Student: The target is the cobalamin biosynthesis protein CbiX from Leucothrix, possibly a single domain of it: MKSLLLVAHGSRRESSNDAVKQLVTKLRHQLAGSGFDEITHAFLELTTPSIEDGVSILVDAGSIDIVVMPYFLAPGIHVVDDLPELIDVARTTYPSVNFTVTPHLGEVDGMVSLILQSAGATA

The starting design is a 73-residue minibinder: QSEEAVRRALRVLRLVLRSVRIVAGAGRSPANDARLRAFGEIAERSFRRNGSEDREARRAFERIEREVRRALQ

A model of the two together, with the target as the first chain:
Amino acid sequence: MKSLLLVAHGSRRESSNDAVKQLVTKLRHQLAGSGFDEITHAFLELTTPSIEDGVSILVDAGSIDIVVMPYFLAPGIHVVDDLPELIDVARTTYPSVNFTVTPHLGEVDGMVSLILQSAGATA
Amino acid sequence: QSEEAVRRALRVLRLVLRSVRIVAGAGRSPANDARLRAFGEIAERSFRRNGSEDREARRAFERIEREVRRALQ
Repeated sequence: MKSLLLVAHGSRRESSNDAVKQLVTKLRHQLAGSGFDEITHAFLELTTPSIEDGVSILVDAGSIDIVVMPYFLAPGIHVVDDLPELIDVARTTYPSVNFTVTPHLGEVDGMVSLILQSAGATA
Repeated sequence: QSEEAVRRALRVLRLVLRSVRIVAGAGRSPANDARLRAFGEIAERSFRRNGSEDREARRAFERIEREVRRALQ
């Protein structure tokens, strides 16, 4: 079973955290044909589920491959340092599970086209 | 050491402590022993980098060391 863990920073502003949860709900409705069998989210700090919680959910569901997608447009220095350490803990906790960390969202191919297309849309 | 560095260290150390307890409770094996040692290394690295001047981080790190040592004895 291959799963997606969408990792956001976490916020004291609950509307920001709710937006991440809503995105995951939309992603879950489109998993068919994507190559993923399951998806959840986690937050780096300030709110739950933590990365450990999100990993535990996916492992309990039967995941043996977990792809970690950092949902950041421009990661700060702490995000760059924190996420690798937390994933190292997860790899150590679940040595039979394969963890892959993708580039963060701001670095994915297609972001420039998406910005130009979205900004060019007019009524 | 900045407040942000100390906060990062405490987050890692708290997670490592929980993880050590889970692995220690799963019983002894060469694989579990290797995991406990790896957790000790992760904790030491995080503590030395980010938490070495903070009393709470030092206590958390020392607790991890004791629990790993006990589990491996």

How does it sit on the target?

Tutor: All the structures and binding effects here are computed, not measured. Two binder helices form the interface. On helix 1, R8 and R11 make salt bridges with target D82, and R18 with target E52, while L15 rests against target E52 and V89. On helix 2, R35, F39 and I42 cover a helical patch formed by target D88, V89, T92 and T93.

Student: Does the binder mutation E4->A strengthen or weaken the complex?

Tutor: It is predicted to do neither. E4, on helix 1, leans against target H78, and alanine gives up that contact, which apparently contributes little. The starting sequence remains the working design.

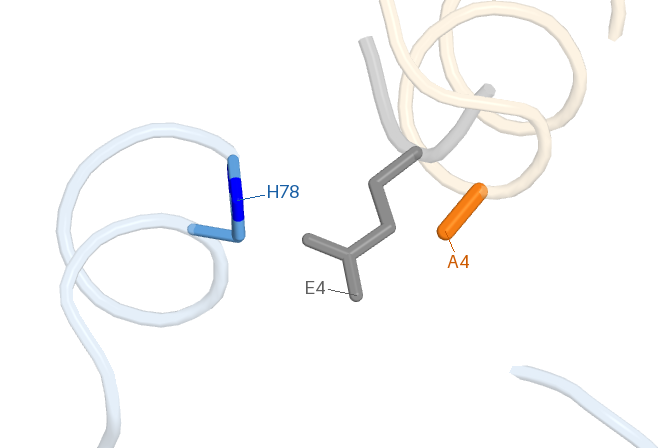
E4->A beside target H78, with the old side chain gray, the new one orange and the target blue. Each close-up shows one of several predicted models, with close polar atoms joined by dashes; the description keeps to bonds found in a majority of the models.

Student: If we introduce I42->M, should we expect the binder to improve?

Tutor: Yes, improvement is expected. Isoleucine touches target D88 and V89, whereas methionine lies against V89 and T92. Helix 1 also gains contacts, including binder L15 with target L86 and binder V16 with target V89. The flexible, unbranched chain may let both helices settle better. This mutant becomes the working design.

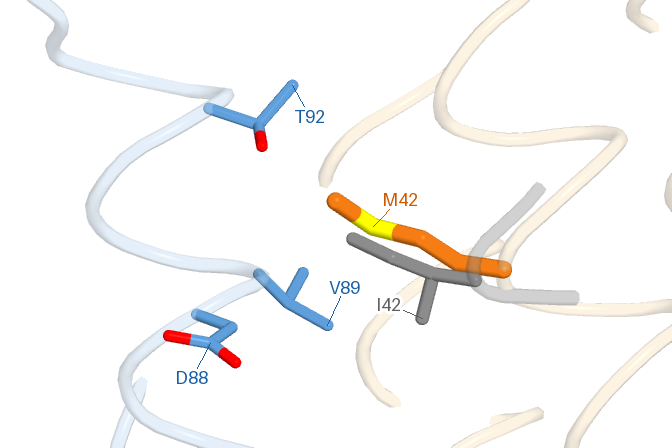
I42->M with target D88, V89 and T92.

Student: After R11->K, does the binder attach better than before?

Tutor: No, it is predicted to attach less well. Lysine keeps the salt bridges from helix 1 to target E45 and D82, but elsewhere binder R18, I22 and R35 lose contacts with target S50, T93 and T92, respectively. The shorter chain may shift how this design sits. R11 stays.

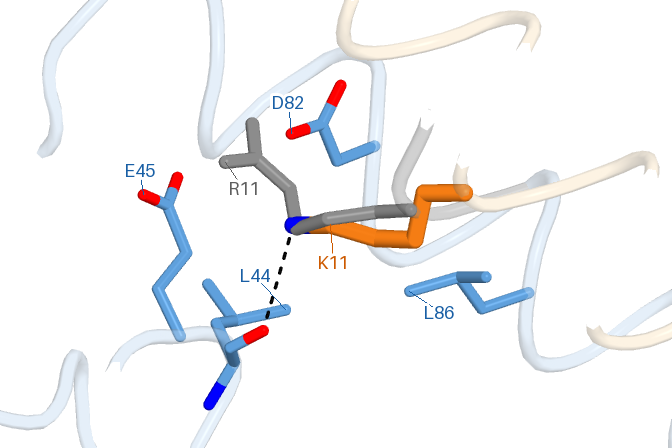
R11->K with target L44, E45, D82 and L86.

Student: Does S19->G strengthen or weaken the complex?

Tutor: It strengthens it greatly in the prediction. Serine, on helix 1, touches and hydrogen-bonds to target T93, while glycine only grazes it. No new contact explains the gain, though removing the side chain may relieve crowding. G19 is carried forward.

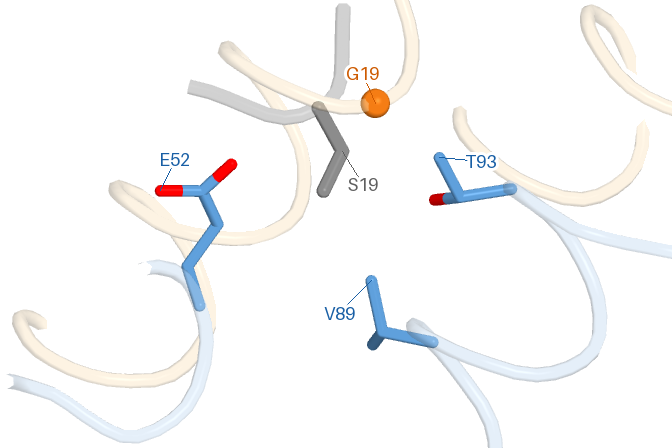
S19->G with target E52, V89 and T93.

Student: Should we expect an improvement from G40->L?

Tutor: No, expect no meaningful change. Neither residue makes a lasting target contact from this spot on helix 2, so G40 stays.

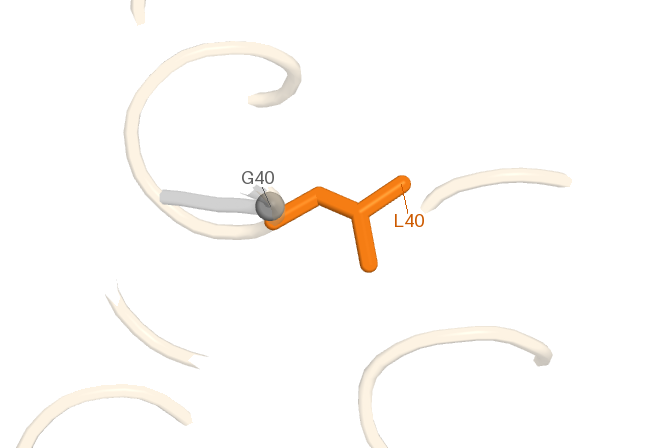
G40->L, with no target residue near enough to draw.

Student: Does the binder attach better after R35->M?

Tutor: No, it is predicted to attach far less well. R35 lies against target T92 and P95, and the mutant cannot be placed reliably on the target, so there are no new contacts to compare. Arginine's length or charged tip may matter even without a salt bridge. R35 is kept.

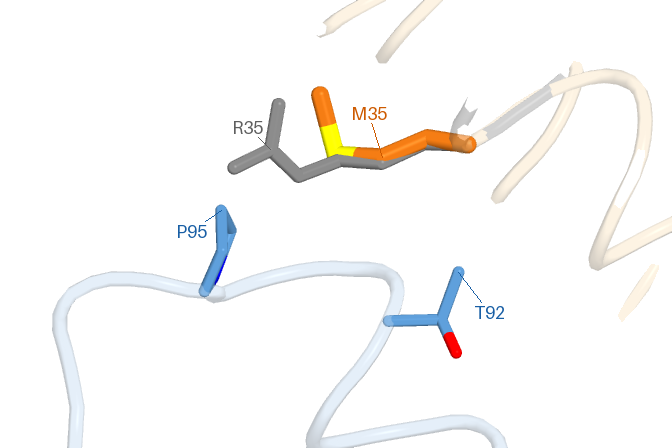
R35->M with target T92 and P95.

Student: Is the complex stronger or weaker with M42->I?

Tutor: Much weaker, as modelled. Restoring isoleucine trades target T92 for D88, while binder R11 loses its bridge to target E45 and binder I22 comes away from target T93. A side chain branched near the backbone may fit poorly here and disturb the other helix. M42 stays.

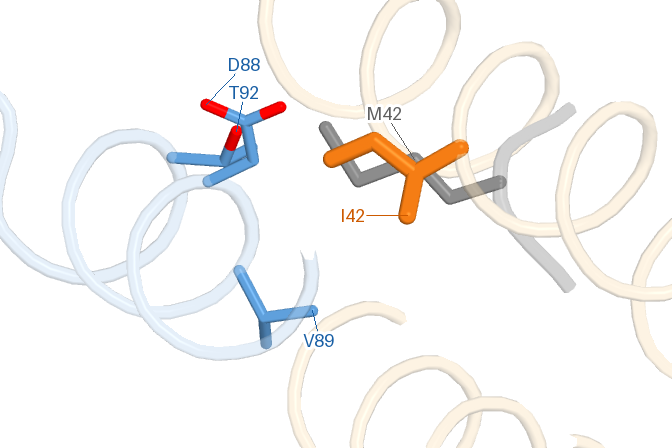
M42->I with target D88, V89 and T92.

Student: If we introduce R7->N, should the binder improve?

Tutor: No, expect about the same result. The salt bridge from this helix 1 position to target E45 dwindles to a faint contact. It seems dispensable, perhaps because binder R11 pairs with the same glutamate. The working design keeps R7.

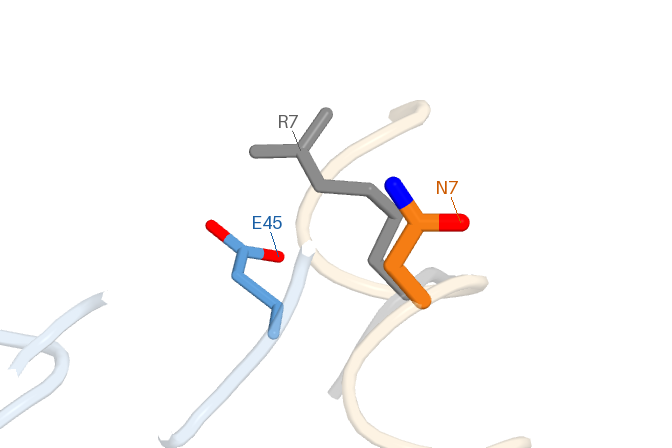
R7->N with target E45.

Student: Does V23->L make the binder attach better?

Tutor: No, predicted attachment is far worse. Valine, on helix 1, only brushes target T92 and T93, and leucine brushes T93 alone. Such slight contacts don't explain the drop, although there may be no room for a larger side chain. V23 stays.

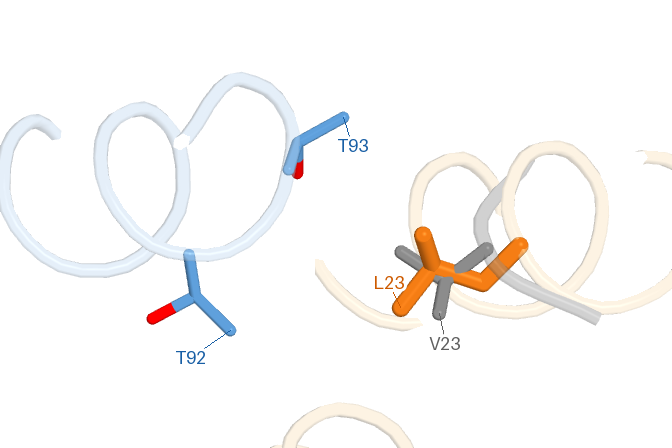
V23->L with target T92 and T93.

Student: Does R8->H strengthen or weaken the complex?

Tutor: Neither, by the prediction. Arginine's salt bridges to target D81 and D82 go, but histidine sits against target D82 and L86 and hydrogen-bonds to target E85. The new contacts plausibly offset the lost ones. R8 is retained.

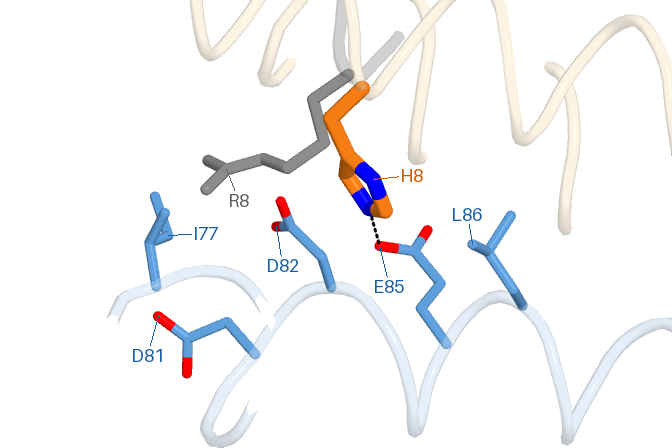
R8->H with target I77, D81, D82, E85 and L86.

Student: Should we expect M42->A to improve the binder?

Tutor: No, expect a decline. Methionine reaches target V89 and T92, while alanine holds no steady contact, probably leaving that patch less well covered. Isoleucine costs more against this same working design, which suggests shape matters as well as size. M42 remains.

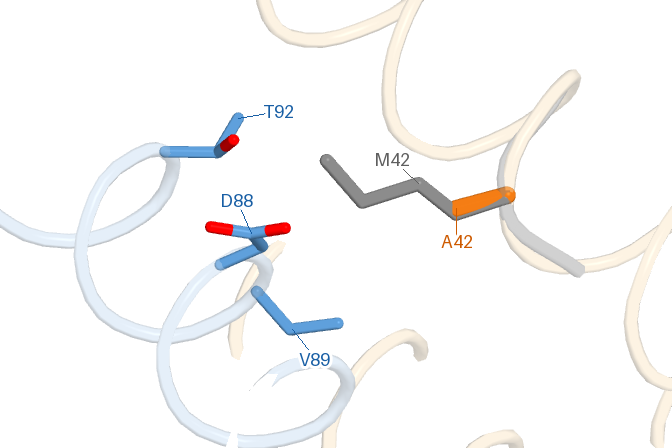
M42->A with target D88, V89 and T92.

Student: After L15->A, does the binder attach better?

Tutor: Yes, it is predicted to attach better. Leucine touches target E52, L86 and V89, and alanine keeps only V89. Binder R11 now meets target L44 and binder M42 meets target D88, though binder R18 loses its bridge to target E52. Less bulk may let helix 1 seat more comfortably. A15 joins the working design.

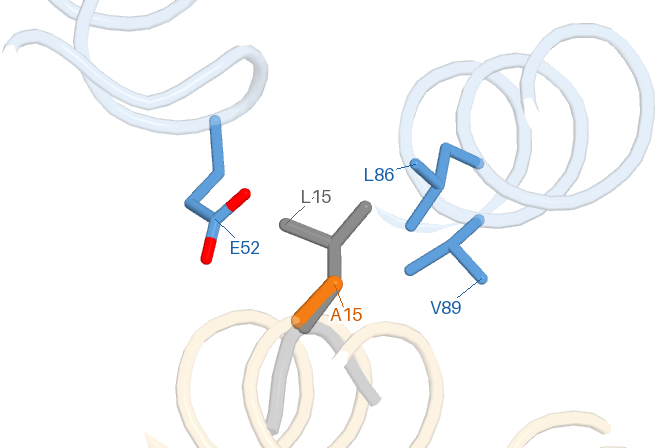
L15->A with target E52, L86 and V89.

Student: Does R18->Y make the complex stronger or weaker?

Tutor: Neither, as computed. R18 now lies along target E52 and forms a salt bridge with target D53. Tyrosine keeps the first contact and replaces the bridge with packing and a hydrogen bond at target S56, apparently an even trade. R18 stays.

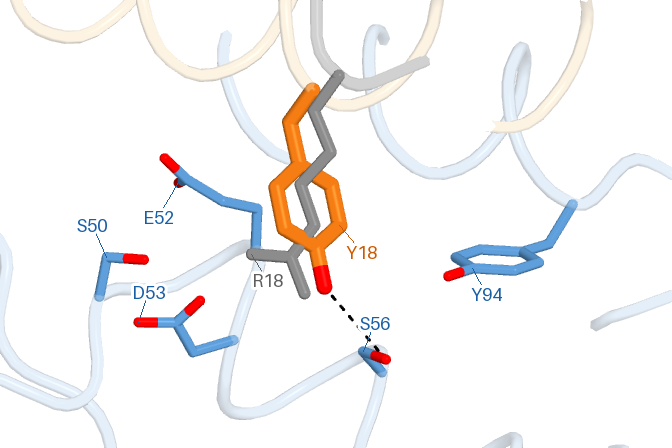
R18->Y with target S50, E52, D53, S56 and Y94.

Student: If we introduce R8->Q, should we expect a gain?

Tutor: No, expect no real change. Glutamine makes hydrogen bonds to target D82 and E85 where arginine makes salt bridges. As with histidine, a polar partner seems sufficient without a full positive charge. The mutation is not carried forward.

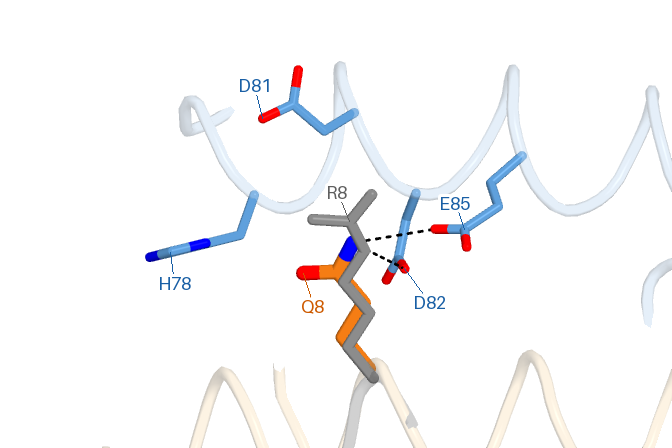
R8->Q with target H78, D81, D82 and E85.

Student: Does the binder hold on better with E4->R?

Tutor: No, it is predicted to hold about as before. The contact moves from target H78 to its neighbour I77. Since both removing and reversing the charge are tolerated, this position looks peripheral. E4 stays.

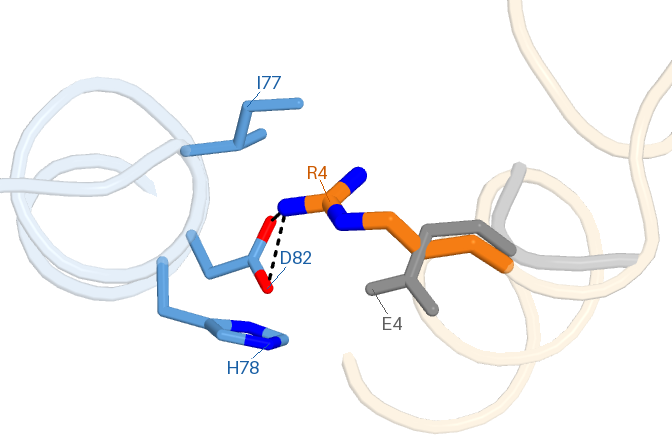
E4->R with target I77, H78 and D82.

Student: In the current working design, does R11->K strengthen or weaken the complex?

Tutor: It is predicted to do neither. Lysine keeps the contact with target L44 and the bridges to target E45 and D82, and also reaches target L86, while binder E4 and R8 lose some contacts. The same mutation is unfavorable before G19 and A15 are present, so its effect appears to depend on its surroundings. R11 is kept.

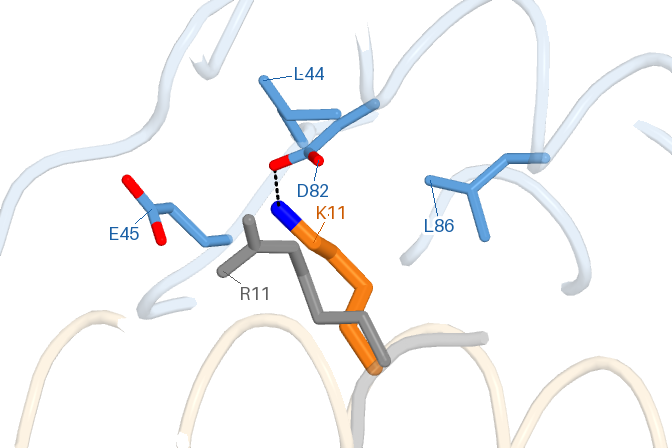
R11->K with target L44, E45, D82 and L86.

Student: Which design comes out best overall?

Tutor: The one with I42->M + S19->G + L15->A, which is predicted to bind far better than the start and has a confidently modelled interface: QSEEAVRRALRVLRAVLRGVRIVAGAGRSPANDARLRAFGEMAERSFRRNGSEDREARRAFERIEREVRRALQ

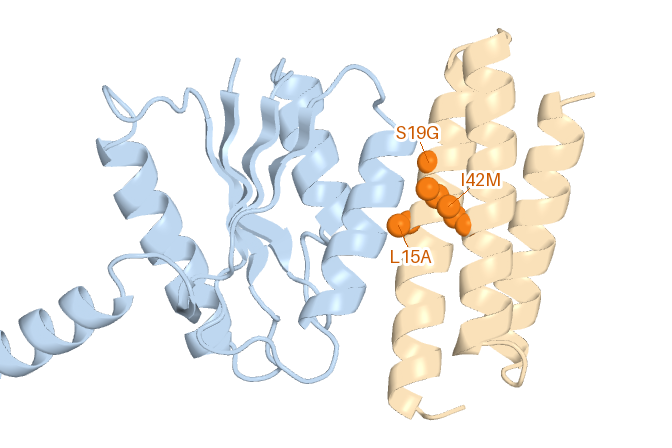
The whole final complex, with the target pale blue, the binder pale orange and the mutated positions as orange spheres.

Student: What does this target want from a binder?

Tutor: The predictions favor a close fit over target V89, T92 and T93. On binder helix 1, that means small residues, alanine at 15 and glycine at 19, with V16 and I22 providing nonpolar contacts. On helix 2, it means arginine at 35 and a long, unbranched methionine at 42, alongside F39. In the final design M42 touches target D88 and V89, just as isoleucine does earlier, so its advantage probably lies in overall fit rather than any single contact.

Around that patch, binder R7, R8, R11, R14 and R18 pair with the target's acidic E45, E52, D53, D82 and E85. Positions 7, 8 and 18 each accept an uncharged polar replacement, at least one at a time, while arginine is the safer choice at 11. Positions 4 and 40 also appear tolerant. The predictions argue against isoleucine or alanine at 42, methionine at 35, leucine at 23, and a return to the larger side chains at 15 and 19.